# Designing a nanobody against a DUF402 protein

The target is a DUF402 domain-containing protein from Actinomycetes. Its binding site combines aromatic side chains on strands and loops with an acidic stretch running into a helix.

Target sequence: MESGAAIRVEMTKWGDRPHWEYDGVYLGSDEHGEWLGFPVGTHYRRPGLDFVATFDGVTLVPAGGAAHLAAFNDERAKAAVYVDMTTPAAWEGHVLRSVDLDLDVVKLQDGTVYLDDEDEFAEHRVAYGYPDDVVAMAEASAASVLAAVTQGAAPYDGSAERWLGELALRRR

Starting nanobody: QVQLVESGGGLVQAGGSLRLSCAASGSISFKAVRGWYRQAPGKQRELVAAIIGNIIIKYADSVKGRFTLSRDNAKNTVYLQMNSLKPEDTAVYYCNVESYRSYWGQGTQVTVSS

Predicted structure:
Amino acid sequence: MESGAAIRVEMTKWGDRPHWEYDGVYLGSDEHGEWLGFPVGTHYRRPGLDFVATFDGVTLVPAGGAAHLAAFNDERAKAAVYVDMTTPAAWEGHVLRSVDLDLDVVKLQDGTVYLDDEDEFAEHRVAYGYPDDVVAMAEASAASVLAAVTQGAAPYDGSAERWLGELALRRR
Amino acid sequence: QVQLVESGGGLVQAGGSLRLSCAASGSISFKAVRGWYRQAPGKQRELVAAIIGNIIIKYADSVKGRFTLSRDNAKNTVYLQMNSLKPEDTAVYYCNVESYRSYWGQGTQVTVSS
């Protein structure tokens, strides 16, 4: 996929339940995976909620089919890093699809890191009927990501700064 | 579970100001929508203001320019600054947190006299 190509993210909850949809740009790839850009003005939409971002963000689609999507935001966002635990994302043309599995790792601008939405995950694994292997995948990914973000291990070591810079230049 | 406690309501003359506070206890999802609704006697509850993260996503048209929504993350508290109050602002004001579940405070009365 060429740099600057328009892309769409279509997230669902388990069972094809509609979730977040938004449009962005393909920035490129590196050893960590593929990088997508979502500039100020990106319109995030889900059933019952719309908003327009006031910050730039880039999202890493990890190489090797990892069970998360990692967002890195500029200083205007409340979270510097926001990582969704998901099924491995897949491209269908220029549409990236993945299932949100509720658990999130959050790093705030002050450096505070925590695991979020454990109660939502506990409810949905029963209500939506997550298979045991999906539960295990989500929990393992959350633990690994939480550790990596807390330690500043790659790609949480500043690797996103290049891509935020490229996004900022493209906004012109 | 999340518990929400409103404070700051009361009686005020038209043109006056009040600041409502909503303190939350318990864990709130990062992506939760937080805000204020109000309900006047005999009317349906209406959205007044809402915030997600640090982005204001809504003010009711009737309060724009007079009310300001803000948050203090350290205190896990959301504020509604209400200026230039009018008698039609008289209502019970409810704090709300919307995530995969909906949480409500018990409400605080605001009465604006002519």
């Amino acid at each position: 996929m060429e740099s600057g190509a328009a892309i769409r993210v279509e997230m669902t909850k388990w069972g094809d339940r509609p979730h977040w949809e938004y449009d962005g740009v393909y920035l490129g790839s590196d050893e960590h995976g593929e990088w997508l850009g979502f500039p100020v003005g990106t319109h995030y939409r889900r059933p019952g909620l719309d908003f327009v971002a006031t910050f730039d963000g880039v999202t890493l689609v990890p190489a090797g089919g990892a069970a998360h999507l990692a967002a890195f935001n500029d200083e205007r966002a409340k979270a510097a890093v926001y990582v969704d635990m998901t099924t491995p994302a897949a491209w269908e043309g220029h549409v990236l699809r993945s299932v949100d599995l509720d658990l999130d790792v959050v790093k705030l601008q002050d450096g505070t890191v925590y695991l979020d939405d454990e109660d939502e995950f506990a409810e949905h694994r029963v209500a939506y009927g997550y298979p045991d292997d999906v539960v295990a995948m989500a929990e393992a990914s959350a633990a690994s990501v939480l550790a990596a973000v807390t330690q500043g291990a790659a790609p949480y070591d500043g690797s996103a700064e290049r891509w935020l810079g490229e996004l900022a230049l493209r906004r012109r | 579970q999340v518990q929400l406690v409103e404070s700051g309501g009361g009686l005020v003359q038209a043109g006056g100001s009040l600041r409502l506070s909503c303190a939350a206890s318990g864990s709130i999802s990062f992506k939760a929508v937080r805000g204020w609704y109000r309900q006047a006697p005999g009317k349906q509850r209406e959205l007044v203001a809402a915030i997600i993260g640090n982005i204001i996503i809504k003010y009711a048209d009737s309060v724009k320019g007079r009310f300001t929504l803000s948050r203090d993350n350290a205190k896990n508290t959301v504020y509604l600054q209400m200026n230039s109050l009018k008698p039609e602002d008289t209502a019970v004001y409810y704090c709300n947190v919307e995530s995969y579940r909906s949480y409500w405070g018990q409400g605080t009365q605001v009465t604006v006299s002519s």

Residues are numbered sequentially along each chain, without an antibody numbering scheme. All structures and effects on binding were computed, and none was measured. Each trial was compared with the parent, the best design up to that point.

## CDR2 and the aromatic surface

Trial 1 introduced N54W/I56M/I57K/K58N, and the predicted effect was positive. Binder Trp54 gave up a hydrogen bond to target Arg76 but lay against Lys78 and Leu108. Two previously idle binder positions joined in: Met56 touched target Phe51, Ala53 and Phe55, while Asn58 touched Phe51 and hydrogen-bonded to the Asp50 backbone. Binder Lys57 largely let go of Phe51. Broader coverage of this hydrophobic surface probably helped, and all four mutations were carried forward.

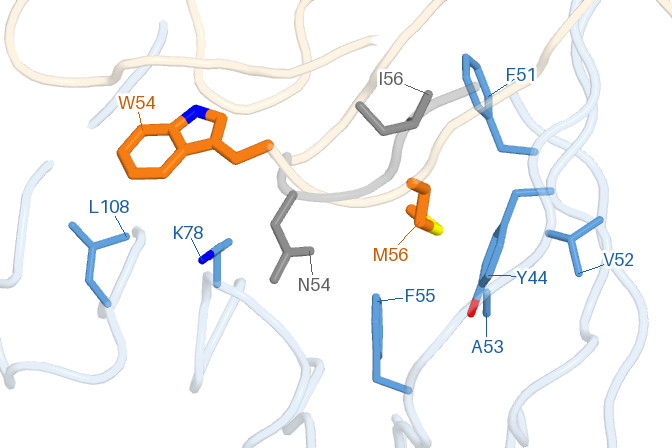
N54W and I56M are shown near target Phe51, Phe55, Lys78 and Leu108, with old side chains gray, new ones orange and target residues blue. In every panel, a dashed line is a polar contact in that particular model; a bond that most other predictions lack is treated as absent in the text.

## The acidic helix and neighboring surfaces

In trial 2, S29T/Y100Q/R101G was predicted to be strongly deleterious. In the parent, binder Ser29 hydrogen-bonded to target Asp117, while Tyr100 hydrogen-bonded to Asp119 and rested against Glu120 and Glu123. Losing that ring may have mattered, but the variant could not be placed reliably, leaving the cause uncertain.

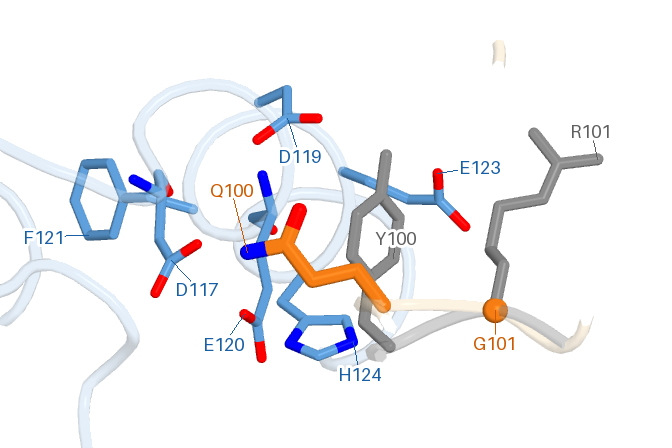
Y100Q and R101G are overlaid on the parent's pose beside target Asp119, Glu120 and Glu123.

With G53A/K57Y/N58D/Y100L in trial 3, computed binding went down sharply. No dependable pose emerged. Leucine could not supply binder Tyr100's hydroxyl, and Asp58 would have brought negative charge close to target Asp50, but neither explanation was tested alone.

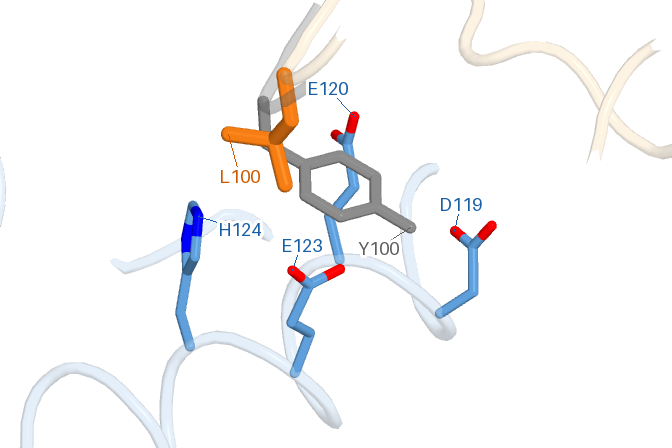
Y100L is shown with target Asp119, Glu120, Glu123 and His124.

Trial 4, Y100S/R101D, came out behind in the prediction. Binder Ser100 touched target Glu120 and His124 but lacked tyrosine's hydrogen bond to Asp119. Binder Asp101 placed a negative charge near target Glu123, which arginine had only grazed. Both the shorter reach and the repulsion plausibly counted against it.

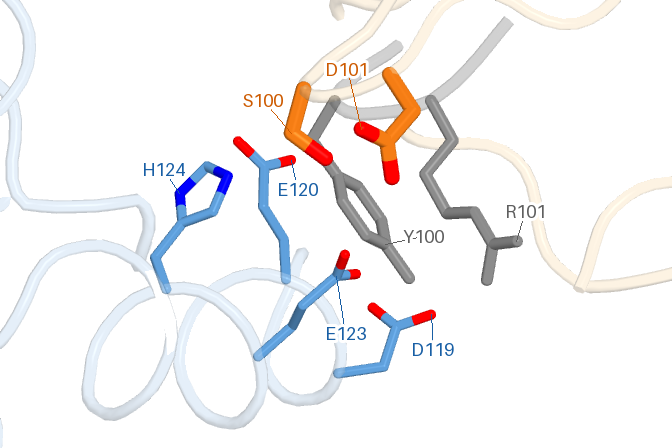
Y100S and R101D are shown beside target Asp119, Glu120, Glu123 and His124.

Trial 5 combined F30W/I52L/K57R/Y100S, with a strongly negative predicted effect. The parent's Phe30 nestled among target Lys78, Ala79, Tyr82, Val106 and Leu108. Tryptophan may have been too bulky there, although binder Tyr100 was also lost and the variant's pose was too uncertain to show a clash.

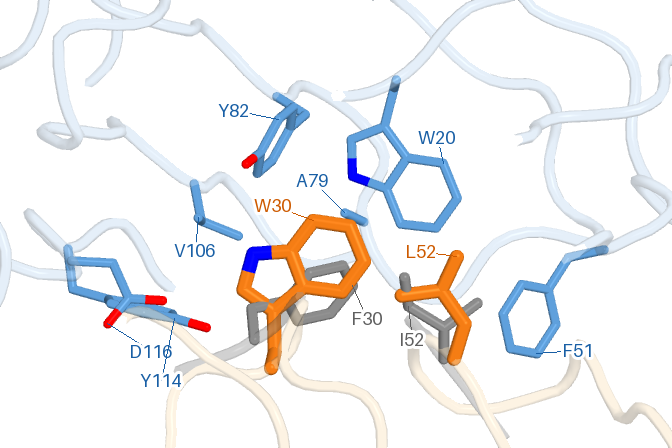
F30W and I52L are shown with target Trp20, Phe51, Tyr82 and Val106.

S29F/F30Y/Y100D/R101H, in trial 6, was predicted to diminish binding greatly. It gave no trustworthy pose, so only chemistry suggests reasons. Binder Phe29 could not keep serine's hydrogen bond to target Asp117, Tyr30 added a hydroxyl in largely nonpolar surroundings, and Asp100 would have faced an acidic helix. The trial 1 design remained the parent.

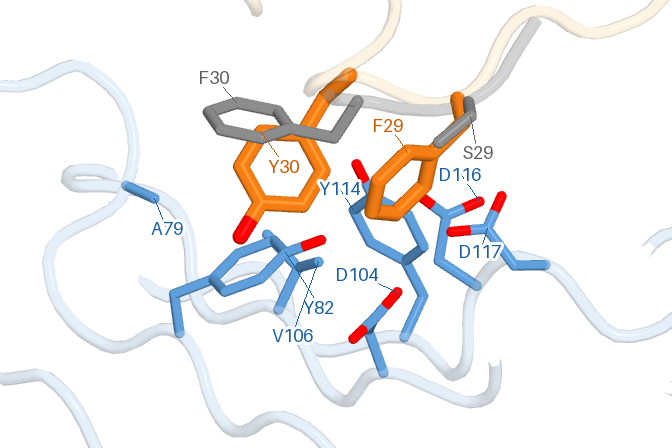
F30Y and S29F are overlaid on the parent's pose near target Tyr82, Val106 and Asp117.

## CDR2 around target Tyr82 and Trp20

In trial 7, G53F/I55D came out ahead in the prediction. Binder Gly53 had scarcely reached target Lys78, whereas Phe53 packed against Tyr82. Binder Asp55 lost isoleucine's contact with target Phe55 but hydrogen-bonded to the Lys78 backbone. The unchanged binder Lys31 also gained a salt bridge to target Glu120 and a hydrogen bond to the target's Asp102 backbone. Aromatic packing and better charge pairing may both have contributed, and the pair was kept.

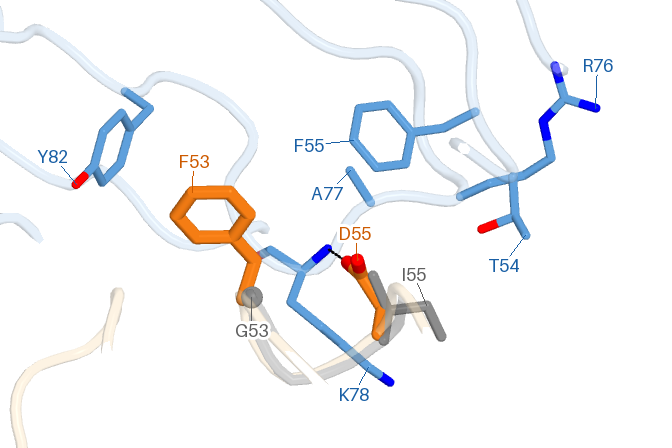
I55D and G53F are shown with target Thr54, Phe55, Lys78 and Tyr82.

Trial 8 made I28L/I52F/S102D and was predicted to be beneficial. Binder Phe52 touched target Trp20 and Phe51 as isoleucine had, perhaps fitting their rings better. Binder positions 28 and 102 had no lasting contacts before or after. Elsewhere, binder Phe53 reached target Phe55 and Ala79, and Glu98 formed a salt bridge with target Arg46, while binder Trp54 lost Leu108 and Asp55 lost Lys78. Credit could not be assigned to one mutation, and all three entered the parent.

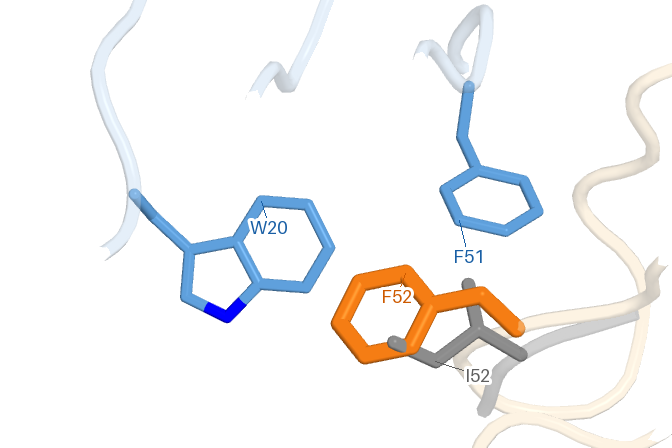
I52F is shown beside target Trp20 and Phe51.

## Charge pairs and their neighbors

Computed binding went down with K31E/K57F in trial 9. Binder Lys31, despite lying near target Lys13, had formed salt bridges with Asp104, Asp117 and Glu120. Glu31 hydrogen-bonded to target Tyr82 but sat near the target's Asp84, Asp100, Asp104 and Asp117. Binder position 57 remained marginal, making charge reversal the likelier cause.

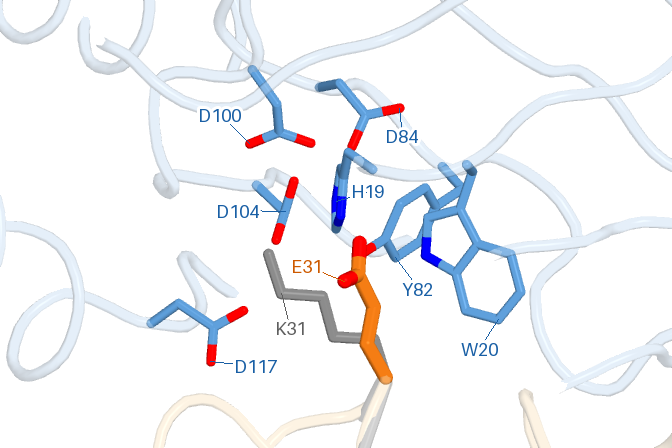
K31E is shown among target Tyr82, Asp84, Asp100, Asp104 and Asp117.

Trial 10, F52L/D55N/E98L, had a negative predicted effect. Binder Leu98 could not keep the salt bridge to target Arg46. Leu52 still touched target Trp20 and Phe51, but neighboring binder Phe53 lost Phe55 and Ala79. Binder Asn55 traded a hydrogen bond to target Thr54 for one to the Arg76 backbone. The missing charge pair and looser packing were both plausible costs.

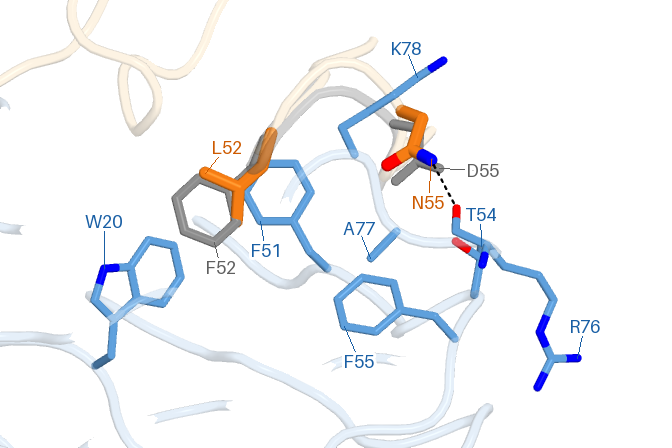
D55N and F52L are shown with target Trp20, Phe51, Thr54, Arg76 and Lys78.

In trial 11, K31H/K57M was predicted to be deleterious. Binder His31 hydrogen-bonded to target Asp117 and Glu120 but made none of lysine's salt bridges, while Met57 stayed at the fringe. Histidine is shorter and usually neutral, so, together with trial 9, this suggested that the acidic cluster favored a long, positive side chain.

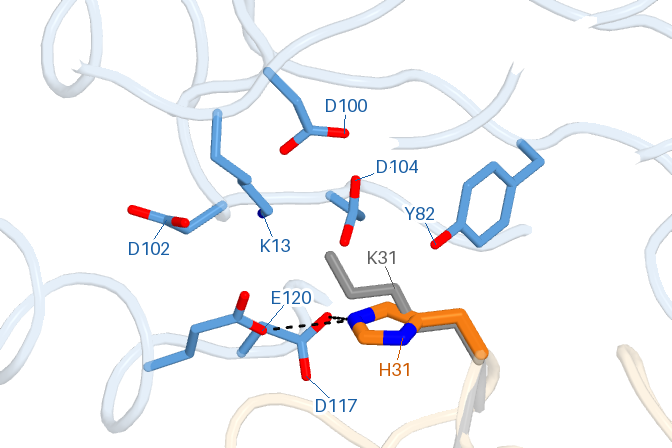
K31H is shown near target Asp104, Asp117 and Glu120.

## CDR2 along the Phe51 strand

Trial 12 introduced I51L/D55N/N58T and fell far behind in the prediction. No reliable pose was found. Binder Ile51 had hardly touched the target, and Asn55 had been compatible with a pose in trial 10. Threonine may have been too short to replace binder Asn58's hydrogen bond to the target's Asp50 backbone, though a change within the nanobody itself was also possible.

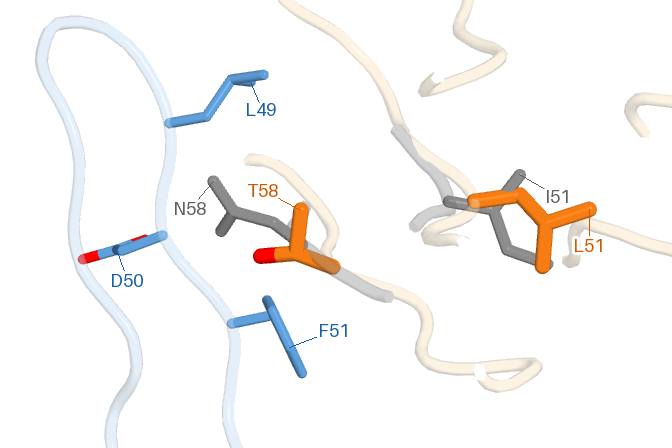
N58T and I51L are shown beside target Leu49, Asp50 and Phe51.

For S29Y/M56Y in trial 13, computed binding dropped steeply. The parent's flexible Met56 fitted among target Tyr44, Phe51, Val52, Ala53 and Phe55, where a rigid ring might not. Binder Ser29, the partner of target Asp117, was also replaced by a much larger residue. Without a credible pose, either could have been responsible.

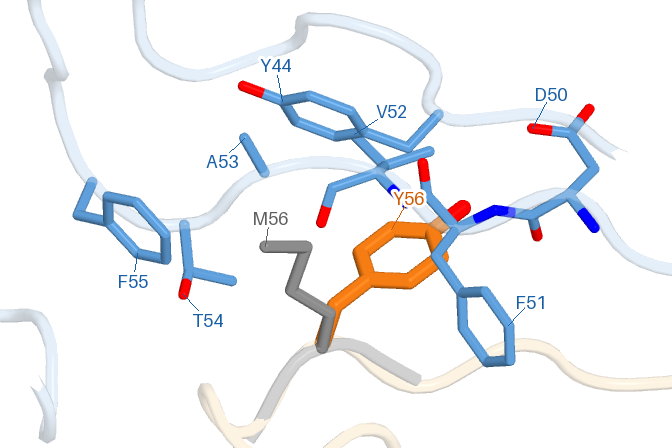
M56Y is overlaid on the parent's pose among target Tyr44, Phe51, Val52, Ala53 and Phe55.

Trial 14, F52I/F53G/W54N, restored three starting residues and was predicted to diminish binding. Binder Ile52 retained target Trp20 and Phe51, but Gly53 lost the packing against Phe55, Ala79 and Tyr82, and Asn54 only brushed Lys78. New contacts from binder Asp55 apparently did not compensate. This supported the three aromatics as a group.

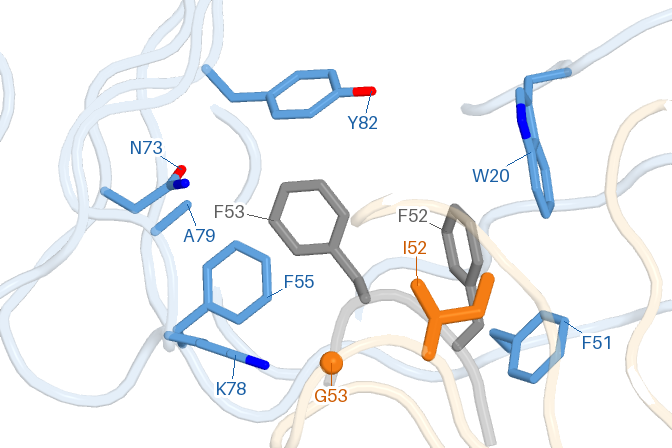
F52I and F53G are shown with target Trp20, Phe51, Phe55, Ala79 and Tyr82.

In trial 15, F52I/M56I/N58K came out behind in the prediction. Binder Ile56 kept only target Phe51 among methionine's partners, and Ile52 exchanged Trp20 for Leu49. Binder Lys58 retained the backbone hydrogen bond to target Asp50 and added a salt bridge, but it lost contact with Phe51, as did binder Val33 and Ala50. The lost packing seemingly outweighed the new charge pair.

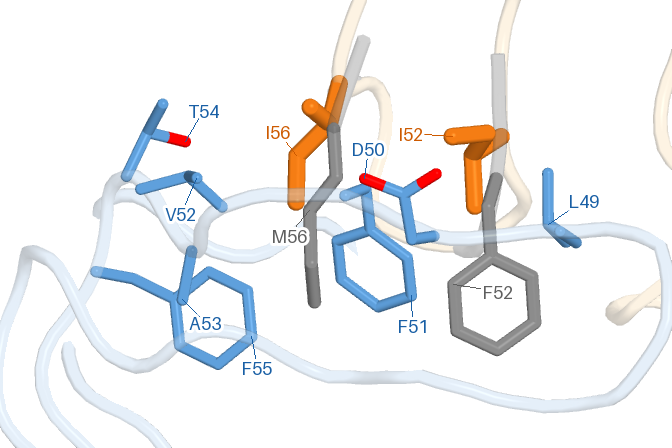
M56I and F52I are shown along target Leu49, Asp50, Phe51 and Phe55.

## What the target wants from a binder

The best design was that of trial 8, carrying I28L/I52F/G53F/N54W/I55D/I56M/I57K/K58N/S102D. It came out far ahead of the start in the prediction, with a confidently modelled interface.

Final nanobody: QVQLVESGGGLVQAGGSLRLSCAASGSLSFKAVRGWYRQAPGKQRELVAAIFFWDMKNYADSVKGRFTLSRDNAKNTVYLQMNSLKPEDTAVYYCNVESYRDYWGQGTQVTVSS

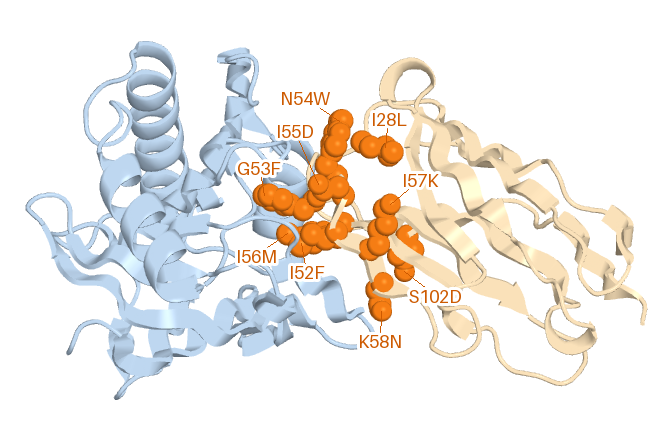
The whole final complex is shown with the target pale blue, the binder pale orange and side chains that differ from the start as orange spheres.

The predictions favored broad hydrophobic coverage by CDR2: binder Phe52 against target Trp20 and Phe51, Phe53 against Phe55 and Tyr82, Trp54 along Lys78, and flexible Met56 across the Phe51 strand. Binder Asn58 added a hydrogen bond to that strand's backbone, and Phe30 covered the patch around target Tyr82 and Val106.

Around this core, they favored complementary polar groups: binder Lys31 in the acidic cluster, small Ser29 beside target Asp117, Tyr100 and Arg101 on the acidic helix, and Glu98 opposite target Arg46. Binder positions 28, 57 and 102 offered little direct contact.

The predictions disfavored acids at binder positions 31, 100 and 101, larger rings at 29, 30 and 56, and removal of the CDR2 aromatics or Tyr100. Because every trial changed several residues, these preferences remained inferences from combinations, least certain where no reliable pose was obtained.